User: The target is RNA 2',3'-cyclic phosphodiesterase from Exiguobacterium.

Target sequence: MSTHYFLALPIESAEFERIQREVLPYYSYHRIYRPDEFHVTLQFLGALDDDQVEAVREITKRVADETSPFTLTFQRLDHFGRSERPRVLTIVPEPEQALMTFVSELRGRLSEDIPALDRKPFVPHVTLAKKWDSGTIAPHVAPAFNIIEKIDAVVLYRINPGHKPAYEAIDVFPLARSEEESWRSRLKFLT

Starting nanobody, numbered sequentially along the chain: DVQLVESGGGLVQAGGSLRLSCAASGFILWLRVNYWGRQAPGKGREWVSGIGRRGSDTAYAKSVKGRFTISRDNAKNTLYLQMNNLKPEDTALYYCAREQSPNSESAYWGQGTQVTVSS

In silico complex, binder last:
């Protein structure tokens, strides 16, 4: 039995949950993502042995330590598949060079240790729902939104099919200077 | 629906030990910094301990350093506080917290669990 892994940016946003709730009545999906499941996949890693997991940890930590926090702006619903019965309903970020540079560096280093990595182009998105059920999309007006997310960590997830949670975070990799300097100084303000 | 639920409080004699737990649901604890705080009767809230996102970076108030140990089980999404050599002045309502967002001065707080240390 193989354990599968992926690297992702976790997305915690009440606004994503609101948009999902607002639009889903016009769609028919078998799999509805929970708010604690929202993420931007950086790289699906597939099945890994213990040595490969350690290599992923070391590489991810190194790239994250060299990367400053950056911002993603989400303004647009999108989809994969046919417009009238989309396989996947998504929210997509505006282009951000910091993200593309980070992913390029990360994938470049990972491919040296994991030759079987999926080499498909990186298309950043957050999945709201997938696996079309029945019918066709009902007429509606897409909501307008402008969600700004600060990205300051990468997470290594393990996939546990049929479990709760289905995605288990096994490591968190803070981006450069995102944690060490600031959190101790904030202790005074937690009153 | 985010929620933090503390447990493990109780009555203990001075010199005793307790282990507090804080179970989180609706968000991932280790994505942000986590804290324990306490509030004694008639006093303001004070921070007790903090743990960074990597889990190895910890901090303690001077009054508890060397006696209390913060830890976190990421798989169980649960924060812990091991309290040893308890003193009457440790009597307080203990609650856990997680930062709301990066660089936020705000946190989500639990409801608290009572610790009472008798002399």
């Amino acid at each position: 039995m193989s354990t599968h892994y992926f690297l992702a940016l976790p997305i915690e946003s009440a606004e994503f949950e609101r948009i999902q709730r607002e639009v889903l009545p016009y769609y028919s999906y078998h799999r509805i993502y929970r708010p604690d499941e929202f993420h931007v996949t950086l790289q699906f890693l597939g099945a890994l042995d213990d040595d490969q997991v350690e290599a992923v940890r070391e590489i991810t930590k190194r790239v994250a330590d060299e990367t400053s926090p950056f911002t993603l702006t989400f303004q647009r619903l999108d989809h994969f598949g046919r417009s009238e019965r989309p396989r996947v309903l998504t929210i997509v970020p505006e282009p951000e060079q910091a993200l593309m540079t980070f992913v390029s560096e990360l994938r470049g280093r990972l491919s040296e240790d994991i030759p079987a990595l999926d080499r498909k182009p990186f298309v950043p998105h957050v999945t709201l729902a997938k696996k079309w059920d029945s019918g066709t999309i009902a007429p509606h007006v897409a909501p307008a939104f402008n969600i700004i997310e600060k990205i300051d960590a990468v997470v290594l997830y393990r996939i546990n099919p049929g479990h709760k949670p289905a995605y288990e975070a096994i490591d968190v990799f803070p981006l450069a200077r995102s944690e060490e300097e600031s959190w101790r100084s904030r202790l005074k303000f937690l009153t | 629906d985010v929620q933090l639920v503390e447990s493990g409080g109780g009555l203990v004699q001075a010199g005793g030990s307790l282990r507090l737990s804080c179970a989180a649901s609706g968000f991932i604890l280790w994505l942000r910094v986590n804290y324990w705080g306490r509030q004694a009767p008639g006093k303001g809230r004070e921070w007790v301990s903090g743990i960074g996102r990597r889990g190895s970076d910890t901090a303690y108030a001077k009054s508890v350093k060397g006696r209390f140990t913060i830890s976190r089980d990421n798989a169980k999404n649960t924060l812990y506080l091991q309290m040893n050599n308890l003193k009457p002045e440790d009597t307080a309502l203990y609650y856990c917290a997680r930062e709301q967002s990066p660089n936020s001065e705000s946190a989500y707080w639990g409801q608290g669990t009572q610790v009472t240390v008798s002399s």

Reply: Every structure and outcome here is a computed prediction, with nothing measured in a lab.

User: Which way does binding move with Q to K at binder position 100?

Reply: Sharply upward in the prediction, making this the running best. In CDR3, Q100 has no stable partner, and K100 only grazes the target's E12. The gain may be indirect: binder I28, P102 and N103 now rest against target V155, K150 and R186, respectively.

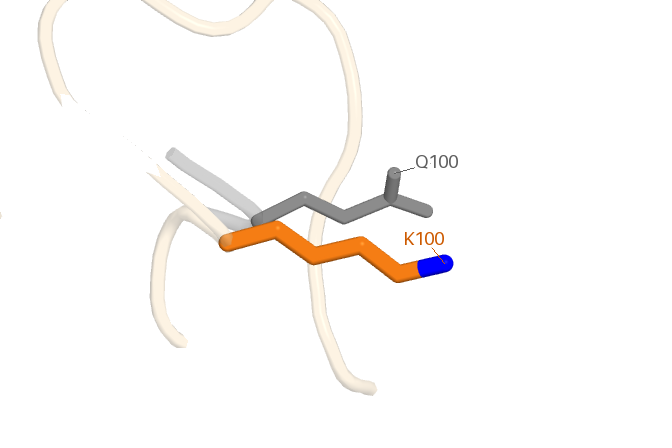
Q to K at position 100, with no target residue near enough to draw; close-ups show old side chains gray, new ones orange and target residues blue. Throughout, dashed lines are the polar contacts of just the one model drawn; the text goes by what most predictions agree on, which may be fewer bonds.

User: How do G to L at position 26 and Y to N at position 35 alter recognition?

Reply: Predicted recognition worsens greatly, and the mutant cannot be placed reliably on the target. In CDR1, G26 only skims target D36, whereas Y35 lies against W183, L187 and L190. Losing that ring plausibly uncovers a hydrophobic patch, though either swap could contribute.

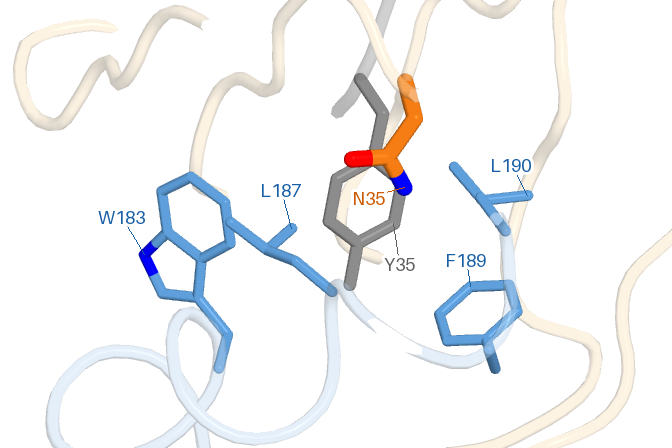
Y to N at position 35, with target W183, L187, F189 and L190.

User: Is R to Q at position 32, with P to S at position 102, an upgrade?

Reply: No, a large predicted downgrade. CDR1's R32 forms a salt bridge with target D152, which neutral glutamine hardly reaches. In CDR3, S102 trades proline's packing for hydrogen bonds to target D152 and R186, apparently too little compensation.

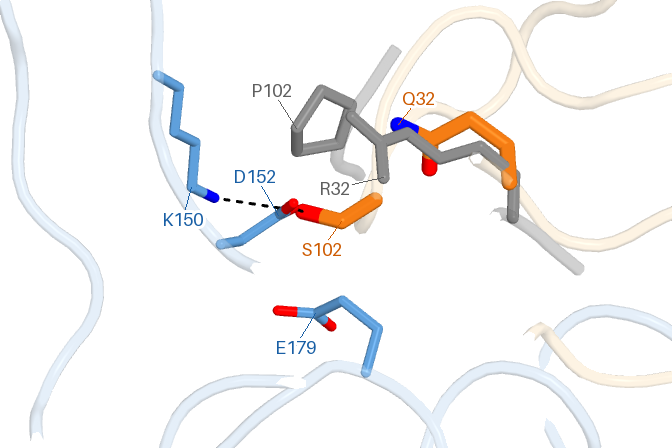
R to Q at position 32 and P to S at position 102, with target K150, D152 and E179.

User: Would N to D at position 103, with A to V at position 107, bind weaker or stronger?

Reply: Stronger, the prediction says, so both join the running best. N103 contacts only target R186, while negatively charged D103 forms salt bridges with K150, R177 and R186. V107, also in CDR3, just brushes target L190. Charge matching seems the likelier cause, but neither swap is isolated.

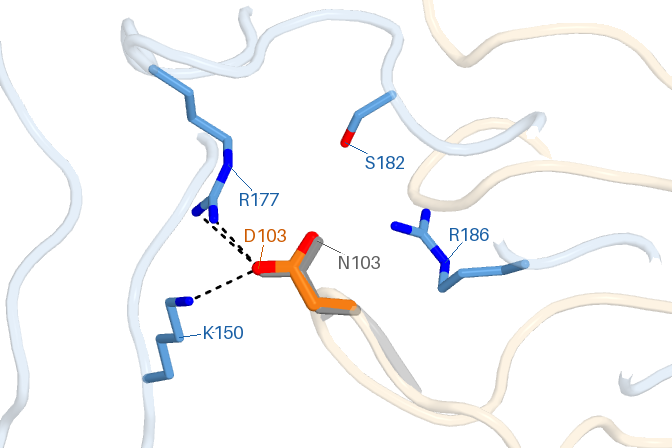
N to D at position 103, with target K150, R177 and R186.

User: Are W to G at position 30 and E to P at position 105 worth keeping?

Reply: Yes, predicted binding improves, and both carry forward. CDR1 gives up tryptophan's packing against target A169 and V172, while position 105 stays against target F189. Proline may stiffen CDR3, but the contacts alone don't explain the gain.

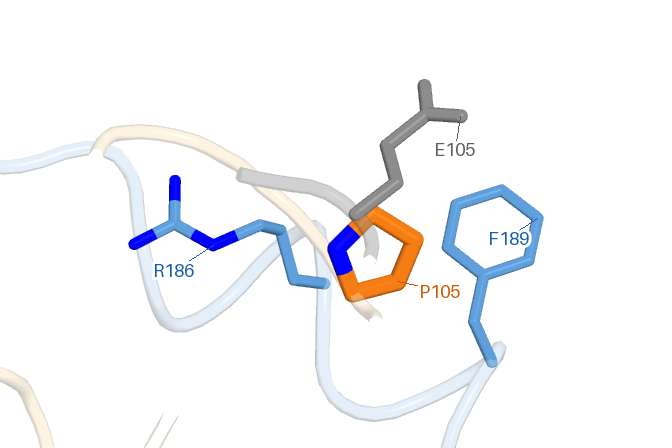
E to P at position 105, with target R186 and F189.

User: How does G to H at position 26, with R to K at position 98, rank against the running best?

Reply: Below it in predicted binding. H26 gains a hydrogen bond to target D36, but CDR3's shorter K98 loses arginine's salt bridge to target E12, and binder L31 leaves E12 too. Those losses probably outweigh the new bond.

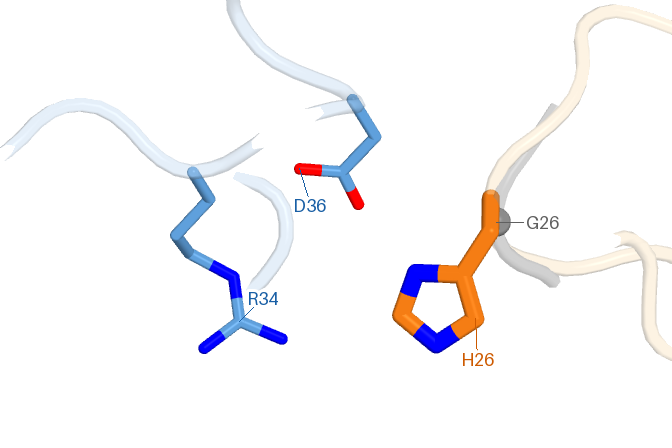
G to H at position 26, with target R34 and D36.

User: Which way does binding go with P to N at position 102 and D to G at position 103?

Reply: Neither way, as modelled, so the running best stands. N102 exchanges packing against target K150 for a hydrogen bond to D152, and G103 forfeits aspartate's salt bridges. Binder R45 also meets target T191. Either the gains compensate, or those bridges matter less than they appear to.

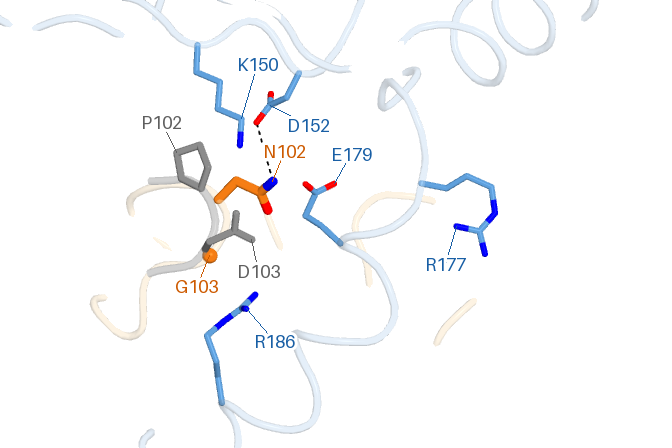
P to N at position 102 and D to G at position 103, with target K150, D152, R177 and R186.

User: What happens to recognition with G to F at position 30 and R to K at position 98?

Reply: It is predicted to worsen greatly. F30 puts a ring back against target A169 and V172, while K98 again loses target E12. Binder R54 and P102 also shed contacts. The missing salt bridge is a recurring suspect, and bulk at position 30 may add to the cost.

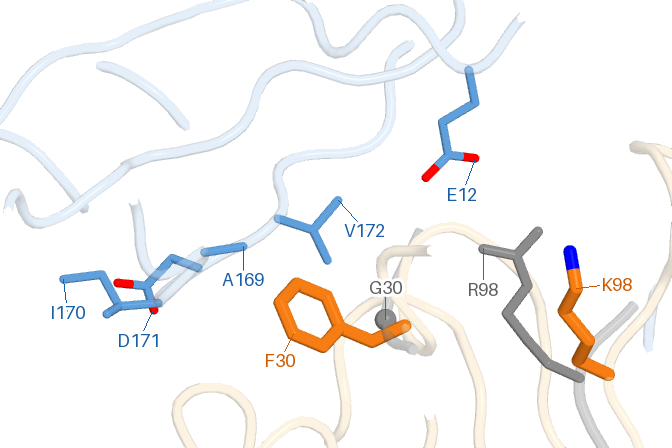
G to F at position 30 and R to K at position 98, with target E12, A169 and V172.

User: Are G to V at position 50 and R to K at position 53 an upgrade?

Reply: No, this CDR2 pair is a predicted downgrade. K53 keeps the salt bridge to target D152 but loses arginine's hydrogen bond to that backbone and its packing against P174. V50 presses on target W183, which glycine only skims, perhaps displacing binder Y35 from it.

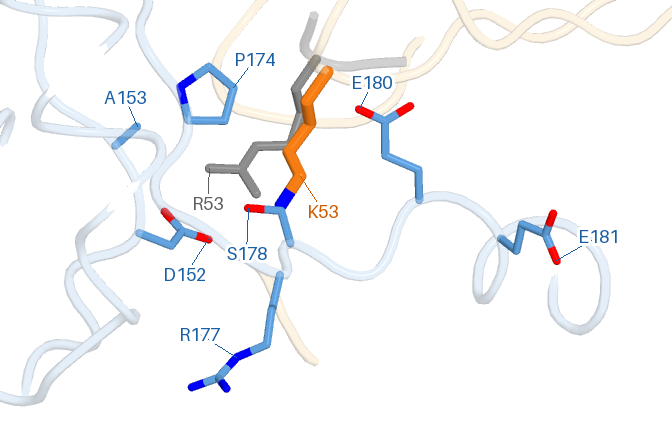
R to K at position 53, with target D152, P174 and R177.

User: Would Y to F at position 35 and D to W at position 57 weaken or strengthen binding?

Reply: Much weaker binding is expected, and the pose shifts. F35 meets target F189 instead of W183, L187 and L190. In CDR2, W57 loses aspartate's hydrogen bond to target W183 and salt bridge to R184. Both swaps remove polar groups that may help position the binder on this helix.

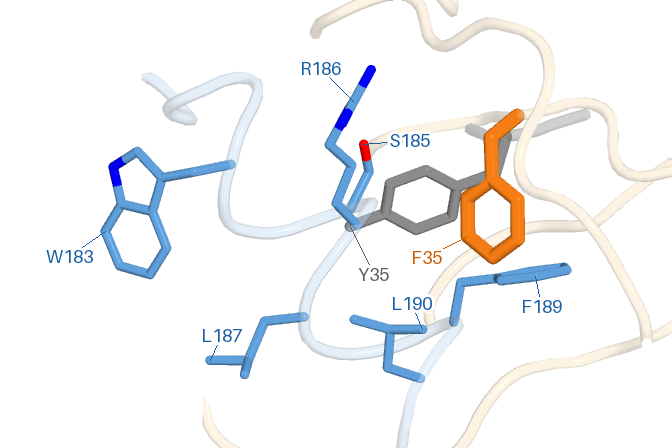
Y to F at position 35, with target W183, L187, F189 and L190.

User: Is R to Y at position 32, with R to N at position 53, worth adopting?

Reply: No, computed binding declines steeply. Both arginines pair with target D152, and neutral replacements cannot match its charge. Y32 instead hydrogen-bonds to target E12, which loses its bridge to binder R98, while N53 scarcely reaches the target.

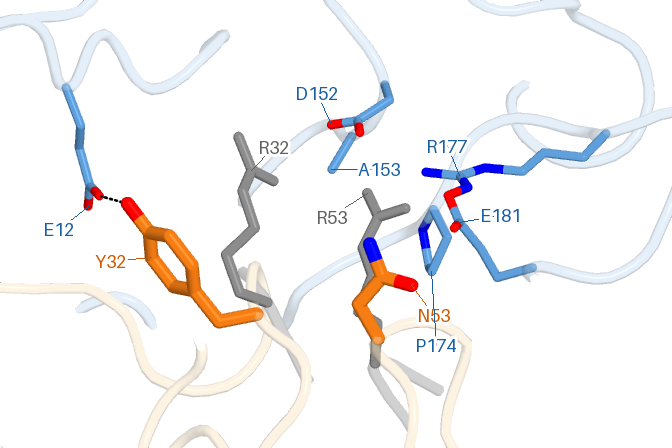
R to Y at position 32 and R to N at position 53, with target E12, D152 and P174.

User: Where does L to R at position 31, with V to I at position 107, rank?

Reply: Below the running best, by prediction. CDR1's R31 keeps target P10 and bridges to D152, but gives up leucine's packing against E12. I107 sits on target L190 as valine does, and binder D103 loses its bridge to target R186. The added charge may disturb neighbouring pairings.

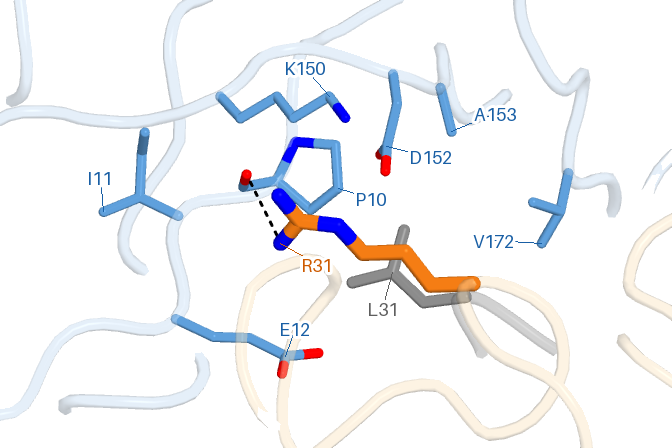
L to R at position 31, with target P10, E12 and D152.

User: In which direction do L to Y at position 31 and V to F at position 107 move binding?

Reply: No clear change is predicted, so neither is kept. Y31 adds target A153 and V155 to leucine's contacts, and F107 adds target F189. However, binder R53 and R54 lose hydrogen bonds to the target backbone, possibly cancelling the extra packing.

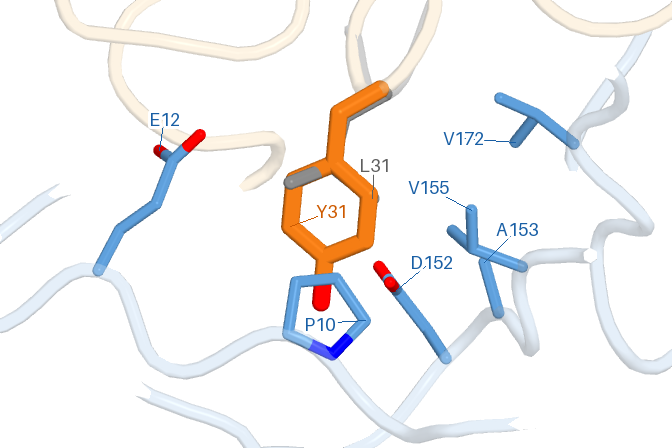
L to Y at position 31, with target P10, E12, A153 and V155.

User: How does G to R at position 26 affect recognition?

Reply: Modelled recognition is essentially unchanged, and glycine stays. G26 grazes target D36, and arginine merely extends that glancing contact to E17 and P35, suggesting a peripheral position.

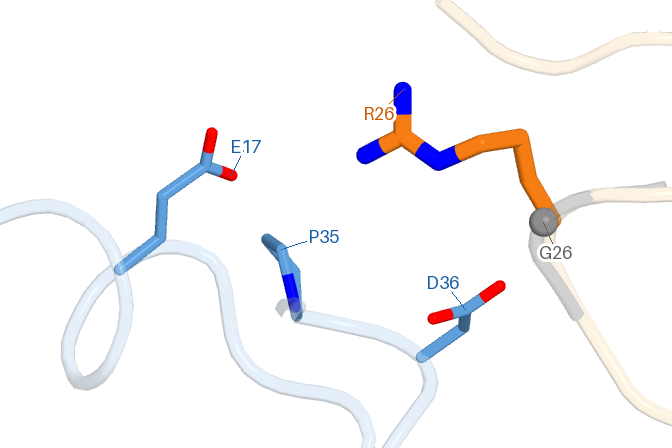
G to R at position 26, with target E17, P35 and D36.

User: Do L to F at position 31 and G to I at position 52 make an upgrade?

Reply: No, a large computed downgrade. F31 adds target A153, and CDR2's I52 leans on target W183, but binder R53 and R54 lose bonds to the target backbone and A59 leaves target R184. Since another mutant tolerates a ring at position 31, crowding at 52 seems the likelier cause.

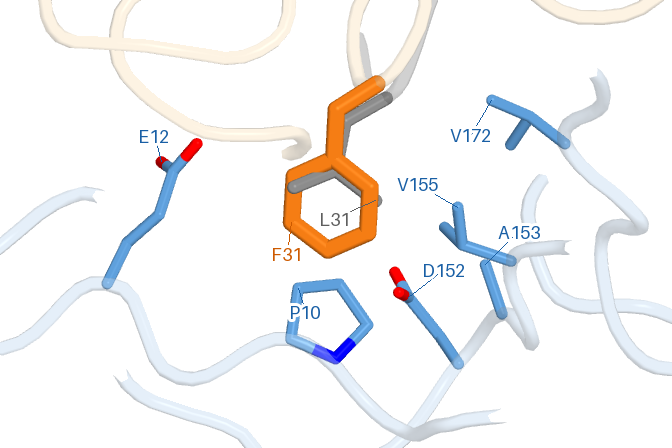
L to F at position 31, with target P10, E12 and A153.

User: Would R to Y at position 32, with D to E at position 103, bind weaker or stronger?

Reply: Far weaker, according to the prediction. Y32 again abandons target D152 for E12, and binder R98 loses its bridge there. E103 keeps aspartate's charge but, perhaps through its extra length, only brushes target K150 and R186.

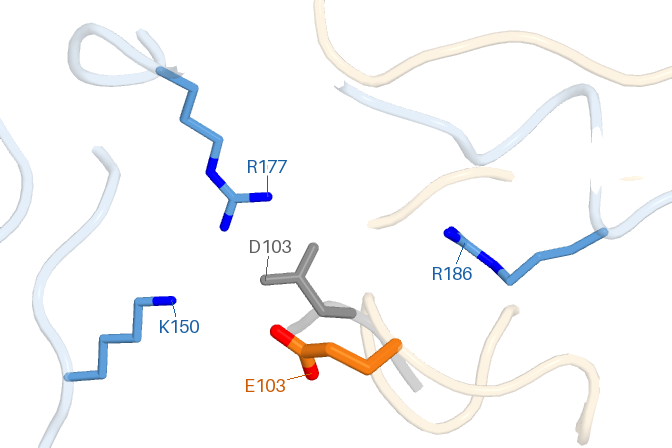
D to E at position 103, with target K150, R177 and R186.

User: Which design is best overall?

Reply: The one carrying G30, K100, D103, P105 and V107, with a confidently modelled interface and far better predicted binding than the start.

Its sequence: DVQLVESGGGLVQAGGSLRLSCAASGFILGLRVNYWGRQAPGKGREWVSGIGRRGSDTAYAKSVKGRFTISRDNAKNTLYLQMNNLKPEDTALYYCAREKSPDSPSVYWGQGTQVTVSS

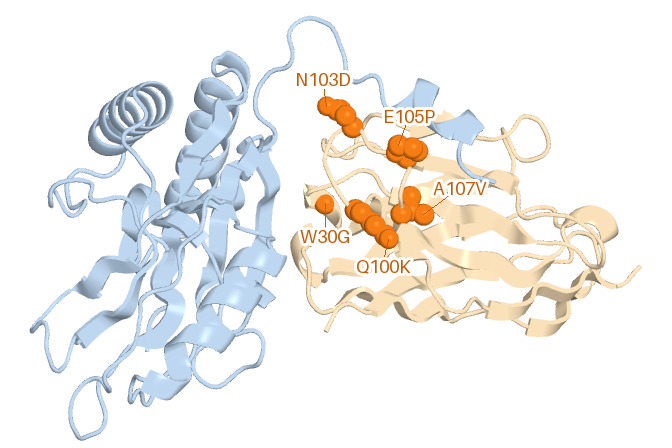
The final complex, with the target pale blue, the binder pale orange and side chains that differ from the start as orange spheres.

User: What does this target want from a binder?

Reply: The predictions favor arginines facing its acidic residues: binder R32 and R53 at D152, and R98 at E12. Every mutant replacing one fares worse, though always alongside another swap. On the target's helix, they favor binder Y35 against W183, L187 and L190, and a small acid, D57, beside W183 and R184.

Binder D103 suits the target's K150, R177 and R186 but appears replaceable, while nonpolar P105 and V107 cover target F189 and L190. Binder position 31 seems to accept leucine or tyrosine. The predictions lean against bulk at binder positions 30, 50 and 52, and against gaining packing at the expense of the arginines' salt bridges and hydrogen bonds.